User: The target is the PABS domain of polyamine aminopropyltransferase 1 from Ralstonia nicotianae.

Target sequence: AGMVGAALLAGFAASDRLTHWSERALFGDEIIHAISSPYQRLVVTRWKDDLRLYINGNLQFSSRDEYRYHEALVLPALESVRGARRVLVLGGGDGLALRQILKYPQVEHVTLVDLDPRMTSLFSHAEALVALNQHAFSDPRVTVVNADAGQWLQTAADMFDVAIVDFPDPSNFSIGKLYSVPFYRLLSRHVADTGLVVIQATSPYFAPRSYWCVDATLKEAGYRTWPYHALVPSFGEWGFILAAP

Starting minibinder: MRRDRPGAVLVRAYDDDGRPAWIMIAFAGRIFYIIPQRDGKYVVKANDGSERIFDTNEQAVAYVDAEVNRLDAAR

Reply: All structures and binding effects here are computational predictions, not experimental measurements.

User: Is the binder's R12Y mutant predicted to bind more strongly or more weakly than the start?

Reply: More strongly. Both residues, on the binder's first strand, share a backbone hydrogen bond with target H229 and rest against it. The contacts don't explain the gain, though an aromatic ring may suit histidine better. This mutant becomes the template for further mutations.

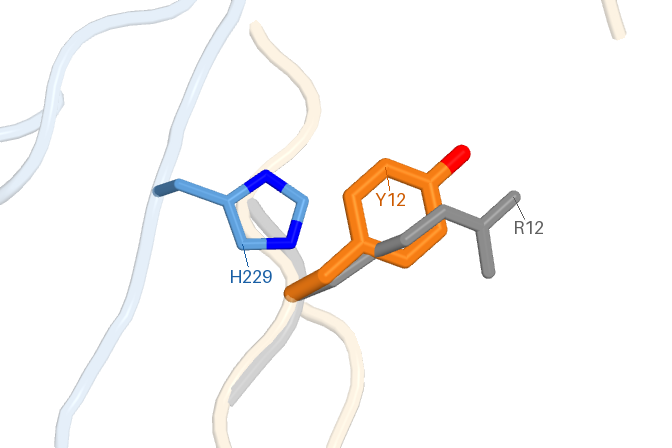
R12Y beside target H229, with the old side chain gray, the new one orange and target residues blue. In every panel, a dashed line is a polar contact in that particular model; only those that persist from model to model count as bonds in the text.

User: Is D4Y a stronger predicted binder than the template?

Reply: No, far weaker. The tyrosine lies against target R68, L231 and P233, but binder loop positions 3 and 4 both lose their backbone hydrogen bonds to R68. The ring probably fits only by displacing the loop.

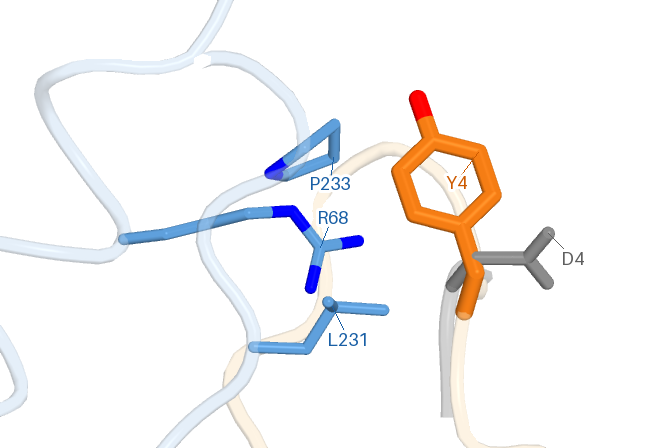
D4Y with target R68, L231 and P233.

User: With R3Y, P6Y and A26V together, would you expect stronger or weaker binding?

Reply: Much weaker. Binder Y3 hydrogen-bonds to target R68 and L231 but gives up the salt bridge to E237. Binder V26 meets target L75, while Y6 finds no lasting partner. The backbones of binder D4 and R5 release target R68, a plausible cost that cannot be assigned to one mutation.

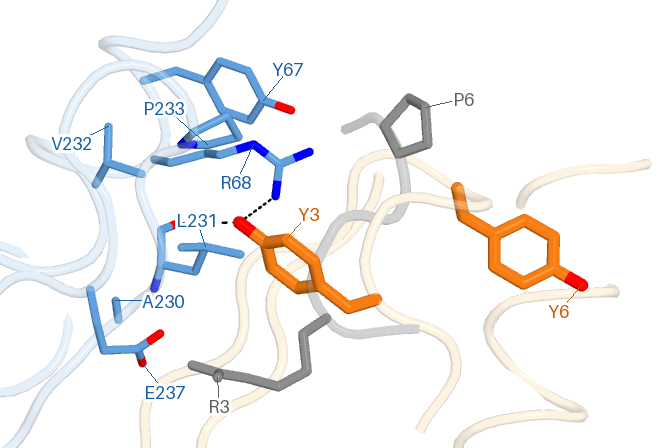
R3Y and P6Y near target Y67, R68, L231 and E237.

User: After R3E, A13I and Y33M, does predicted binding go down?

Reply: Yes, it goes down. Binder I13 reaches target P76, W226 and Y228, and M33 stays against target E79. However, E3 faces a like charge in target E237, and binder Y12 loses its hold on target H229. This combination doesn't show which mutation is responsible.

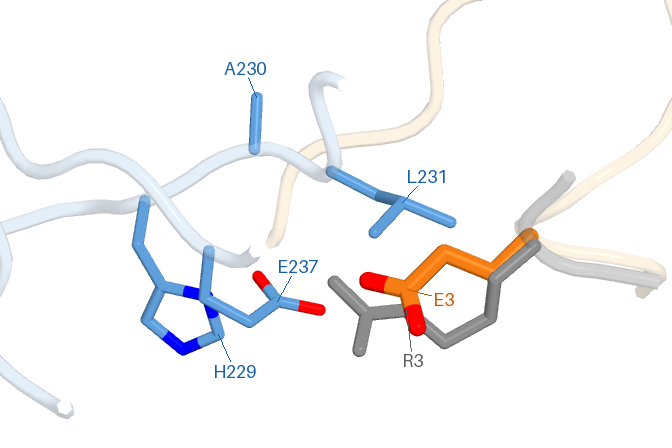
R3E with target H229, A230, L231 and E237.

User: Does I31P compromise recognition of the target?

Reply: Yes, predicted recognition suffers badly. Binder I31 touches target L75 and E79, whereas proline keeps only E79, and binder V9 slips off target Y67 and E71. Proline lacks a backbone NH and may distort the third strand.

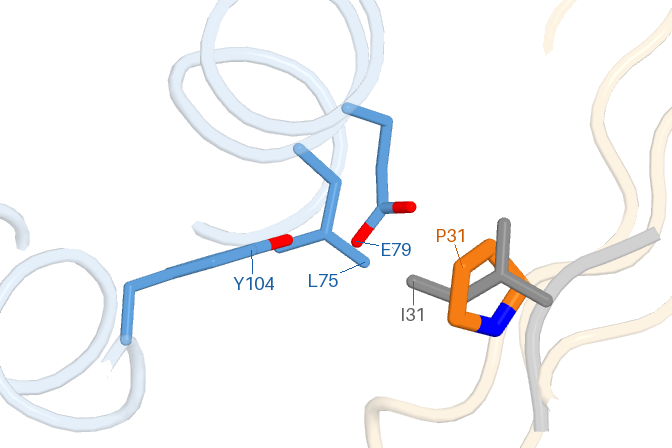
I31P with target L75, E79 and Y104.

User: Tighter or looser binding after A13I?

Reply: Slightly tighter, as modelled. Alanine on the first strand only grazes target P227 and Y228, while isoleucine settles against Y228, presumably burying more nonpolar surface. Binder Y33 gains a hydrogen bond to target E79, although W22 leaves target P76. A13I joins R12Y in the template.

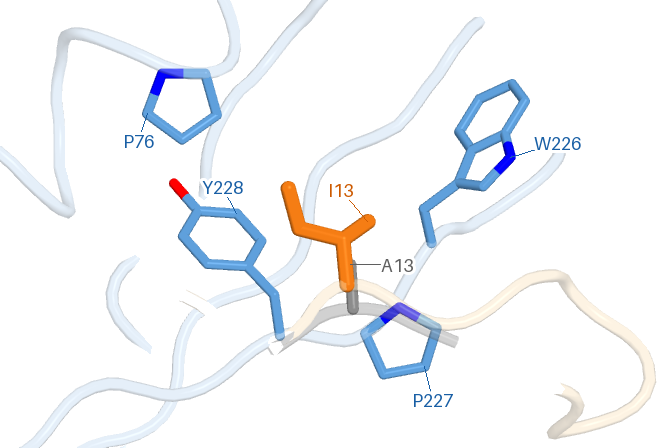
A13I with target P76, W226, P227 and Y228.

User: Is L10D stronger or weaker than this template?

Reply: Neither; it is predicted to be on par. Both side chains only skim target H229, A230 and L231, so the charge probably escapes burial. Binder R3 loses contacts, but D4 gains some, including a salt bridge to target R68. The template keeps leucine.

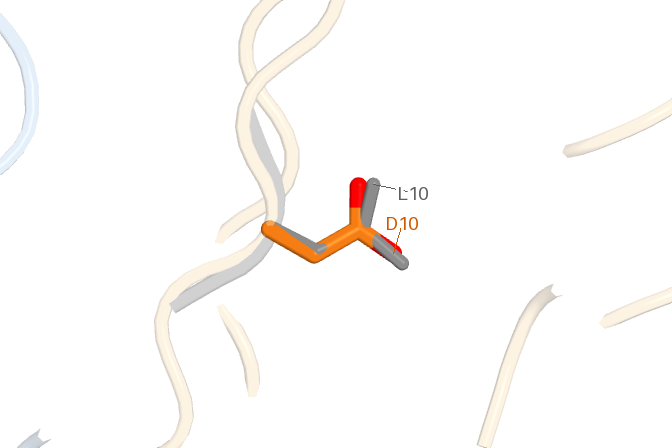
L10D, with no target residue near enough to draw.

User: Is the reversion Y12R a stronger binder than the template?

Reply: No, it is predicted to be weaker. Here arginine loses the backbone bond and close contact with target H229, and binder Y14 lets go of H229 too. That supports keeping tyrosine at position 12.

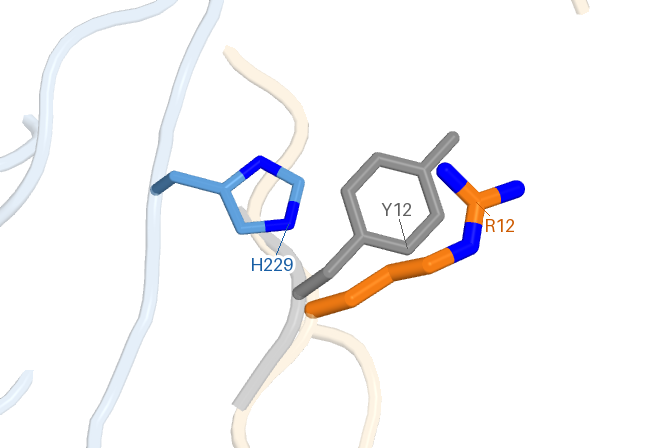
Y12R beside target H229.

User: If G7R, A8L and Y14F are combined, is the result stronger or weaker?

Reply: Far weaker, by prediction. In the template, binder G7 and A8 bond through their backbones to target Y67 and R68, and Y14 holds target P227 and H229. The mutant cannot be placed reliably on the target, so its contacts offer no explanation.

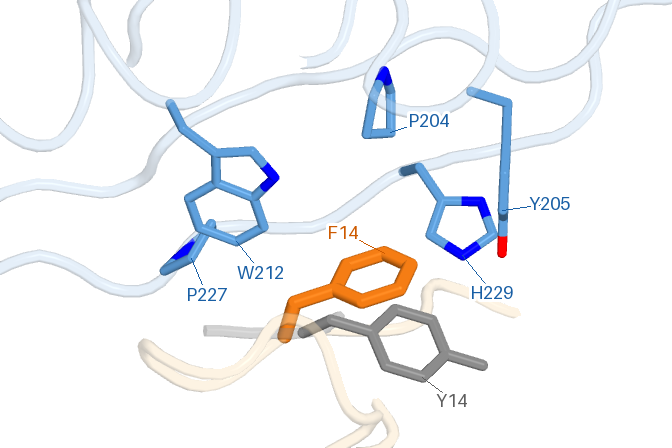
Y14F, with the old binder overlaid on the new pose, near target W212, P227 and H229.

User: Does binding drop after R5W, A26R and Y33K?

Reply: Yes, computed binding drops sharply. Binder R26 forms a salt bridge with target E71 but sits near the target's positive K103, and K33 stays on target E79. Binder W5 and R3 both lose their backbone bonds to target R68. Loop detachment and repulsion may each contribute.

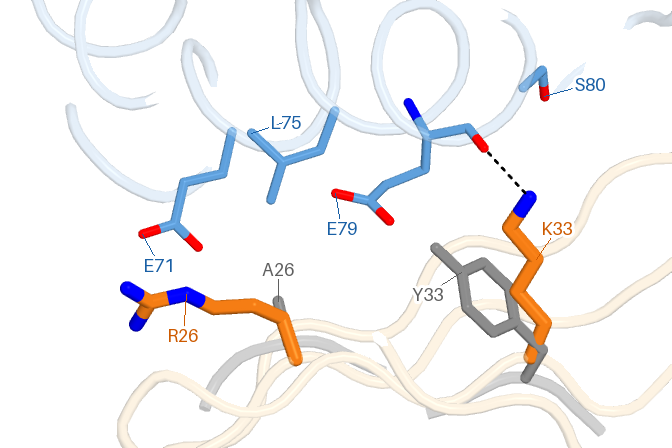
A26R and Y33K with target E71, L75, E79 and S80.

User: Does D15I compromise predicted recognition?

Reply: Yes, it does. This loop position hardly meets the target with either side chain. The losses lie elsewhere, as binder I31 leaves target L75 and Y33 leaves target E79. Aspartate may help shape the turn after the first strand, which would make the effect indirect.

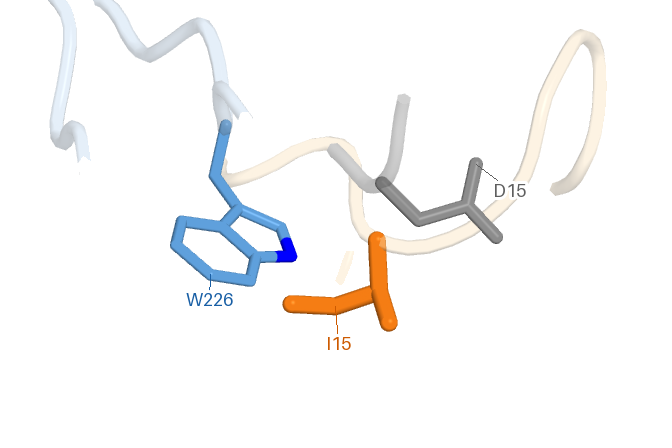
D15I near target W226.

User: Tighter or looser with R3N?

Reply: Neither, really, in the prediction. Asparagine keeps the backbone bond to target R68 and the contact with L231, and swaps the salt bridge to target E237 for a hydrogen bond. The template is unchanged.

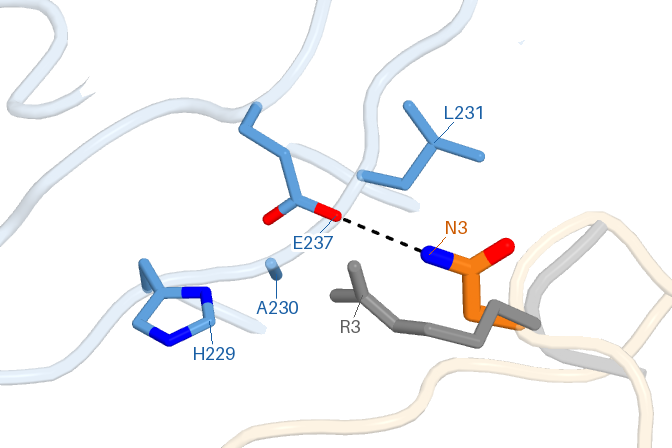
R3N with target H229, A230, L231 and E237.

User: Is R3E alone a stronger or weaker binder?

Reply: Its predicted binding is about level, so the template stays. Glutamate brings a like charge near target E237 yet retains the contacts with target R68 and L231. The salt bridge therefore looks dispensable, though new backbone bonds from binder D16 to target K219 and T225 might compensate.

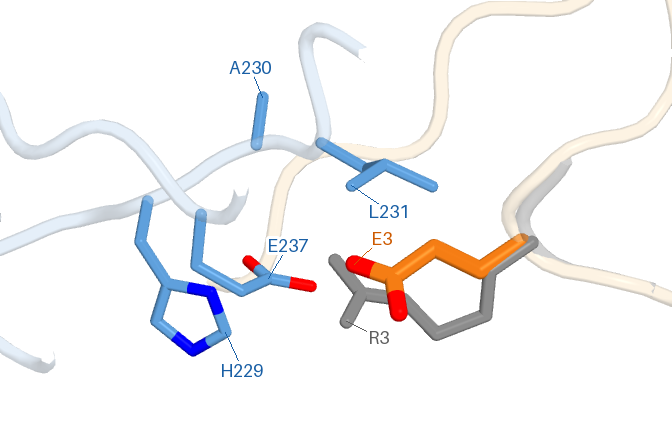
R3E beside target L231 and E237.

User: Does M24W bind more strongly than the template?

Reply: No, it is modelled as far weaker. Methionine on the second strand fits against L75 and P76 of a target helix. Tryptophan touches P76 and E79 instead, and binder Y33 trades target E79 for R82. The rigid ring seems too bulky here.

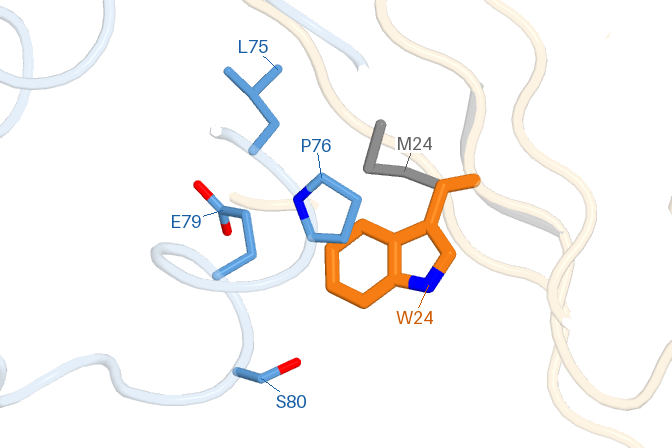
M24W with target L75, P76, E79 and S80.

User: Would you expect Y14F alone to be stronger or weaker?

Reply: Weaker. Phenylalanine keeps the backbone bond to target P227 and touches target W212, P227, Y228 and H229, but has no hydroxyl to bond with H229. Binder Y33 also loses target E79. Broader nonpolar contact apparently cannot replace that hydroxyl.

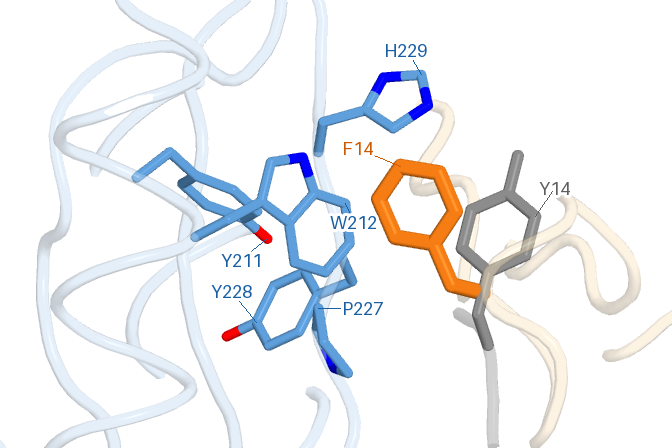
Y14F with target W212, P227, Y228 and H229.

User: After R3E, A8L and R19E, does binding fall?

Reply: Yes, it is predicted to fall. Binder E3 and L8 keep their backbone bonds to target R68, and position 19 remains off the interface. Binder Y14 loses its hydrogen bond and packing with target H229. Since R3E alone is neutral, the cost likely comes from the other mutations or the combination.

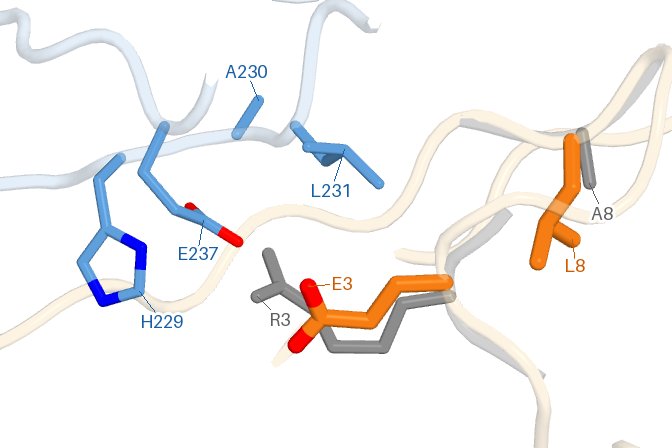
R3E and A8L with target H229, A230, L231 and E237.

User: Does I31R compromise recognition?

Reply: No, predicted recognition is essentially unaffected. Arginine still lies along target L75 and E79 and adds a salt bridge to E79. Its long carbon stem may stand in for isoleucine as proline cannot. Without a clear gain, the template keeps I31.

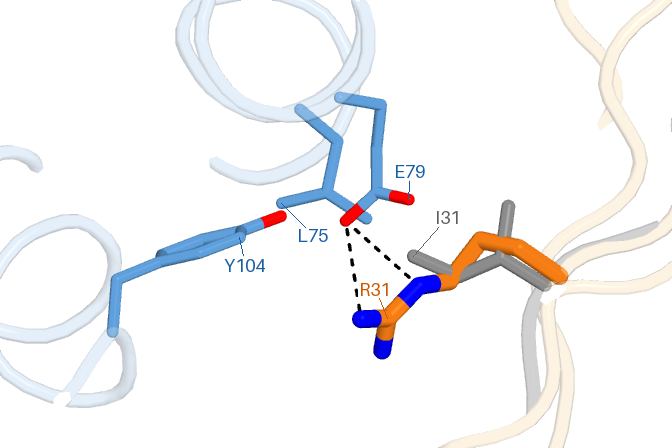
I31R with target L75, E79 and Y104.

User: Tighter or looser after R3E, D16Q and I23L?

Reply: Tighter, as computed. Binder D16 has a salt bridge to target R224, whereas Q16 nestles against target K219, R224 and T225 and hydrogen-bonds to the T225 backbone. Binder E3 keeps target R68 and L231, and position 23 makes no lasting contact either way. D16Q is the likeliest contributor, but no mutant isolates it. All three enter the template.

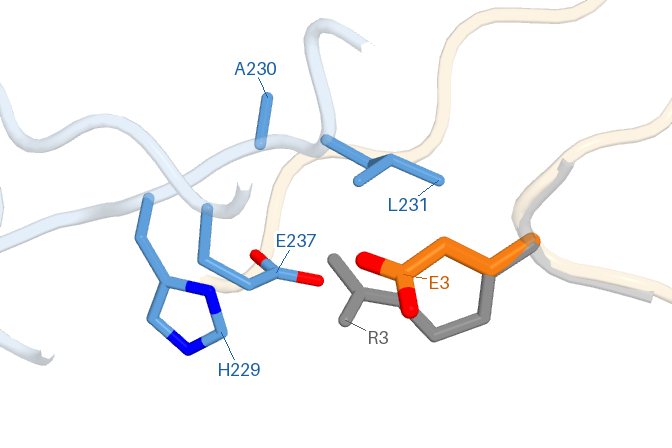
R3E near target H229, A230, L231 and E237.

User: Is the mutant with E3R, L10I and W22M stronger or weaker than that template?

Reply: Neither; predicted binding is comparable. Binder R3 regains its salt bridge to target E237, I10 stays peripheral, and M22 gives up tryptophan's contacts with target W226 and L242. These effects may be small or may cancel, and none of the mutations is kept.

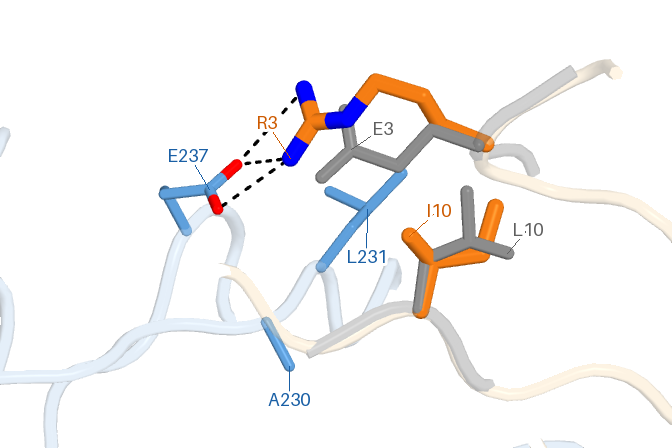
E3R and L10I with target A230, L231 and E237.

User: Which design is best overall?

Reply: The one carrying R3E, R12Y, A13I, D16Q and I23L. It is predicted to bind far better than the start, with a confidently modelled interface.

Its sequence: MREDRPGAVLVYIYDQDGRPAWLMIAFAGRIFYIIPQRDGKYVVKANDGSERIFDTNEQAVAYVDAEVNRLDAAR

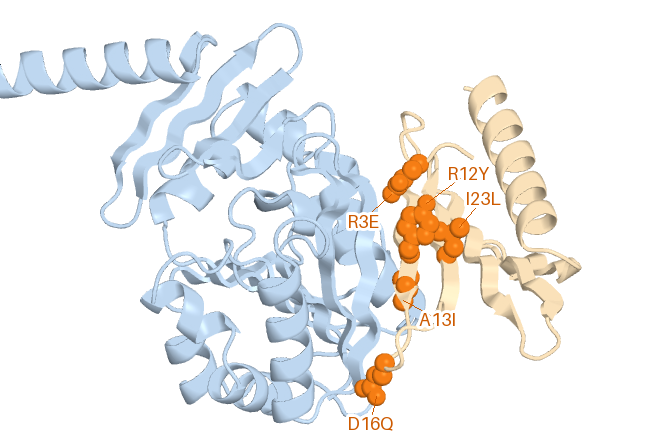
The whole complex, with the target pale blue, the binder pale orange and side chains that differ from the start as orange spheres.

User: What does this target want from a binder?

Reply: The predictions favor a binder strand that pairs backbone to backbone with target P227 and H229. On it, they prefer tyrosine at 12 and 14, both against H229, and slightly prefer isoleucine to alanine at 13, by target W226 and Y228. Binder V9 and V11 add compact nonpolar contacts around target Y67 to A72. In the following loop, aspartate is favored over isoleucine at 15, and glutamine at 16 probably helps.

The binder's early loop holds target Y67 and R68 through its backbone, so its shape appears to matter more than the charge at position 3, where arginine, asparagine and glutamate all serve. Against target L75, P76 and E79, the best design uses flexible M24, I31 (arginine also fits) and hydrogen-bonding Y33.

The predictions disfavor large rings at binder positions 4 and 24, proline at 31, removal of the Y14 hydroxyl, and combinations that pull binder R5 off target R68.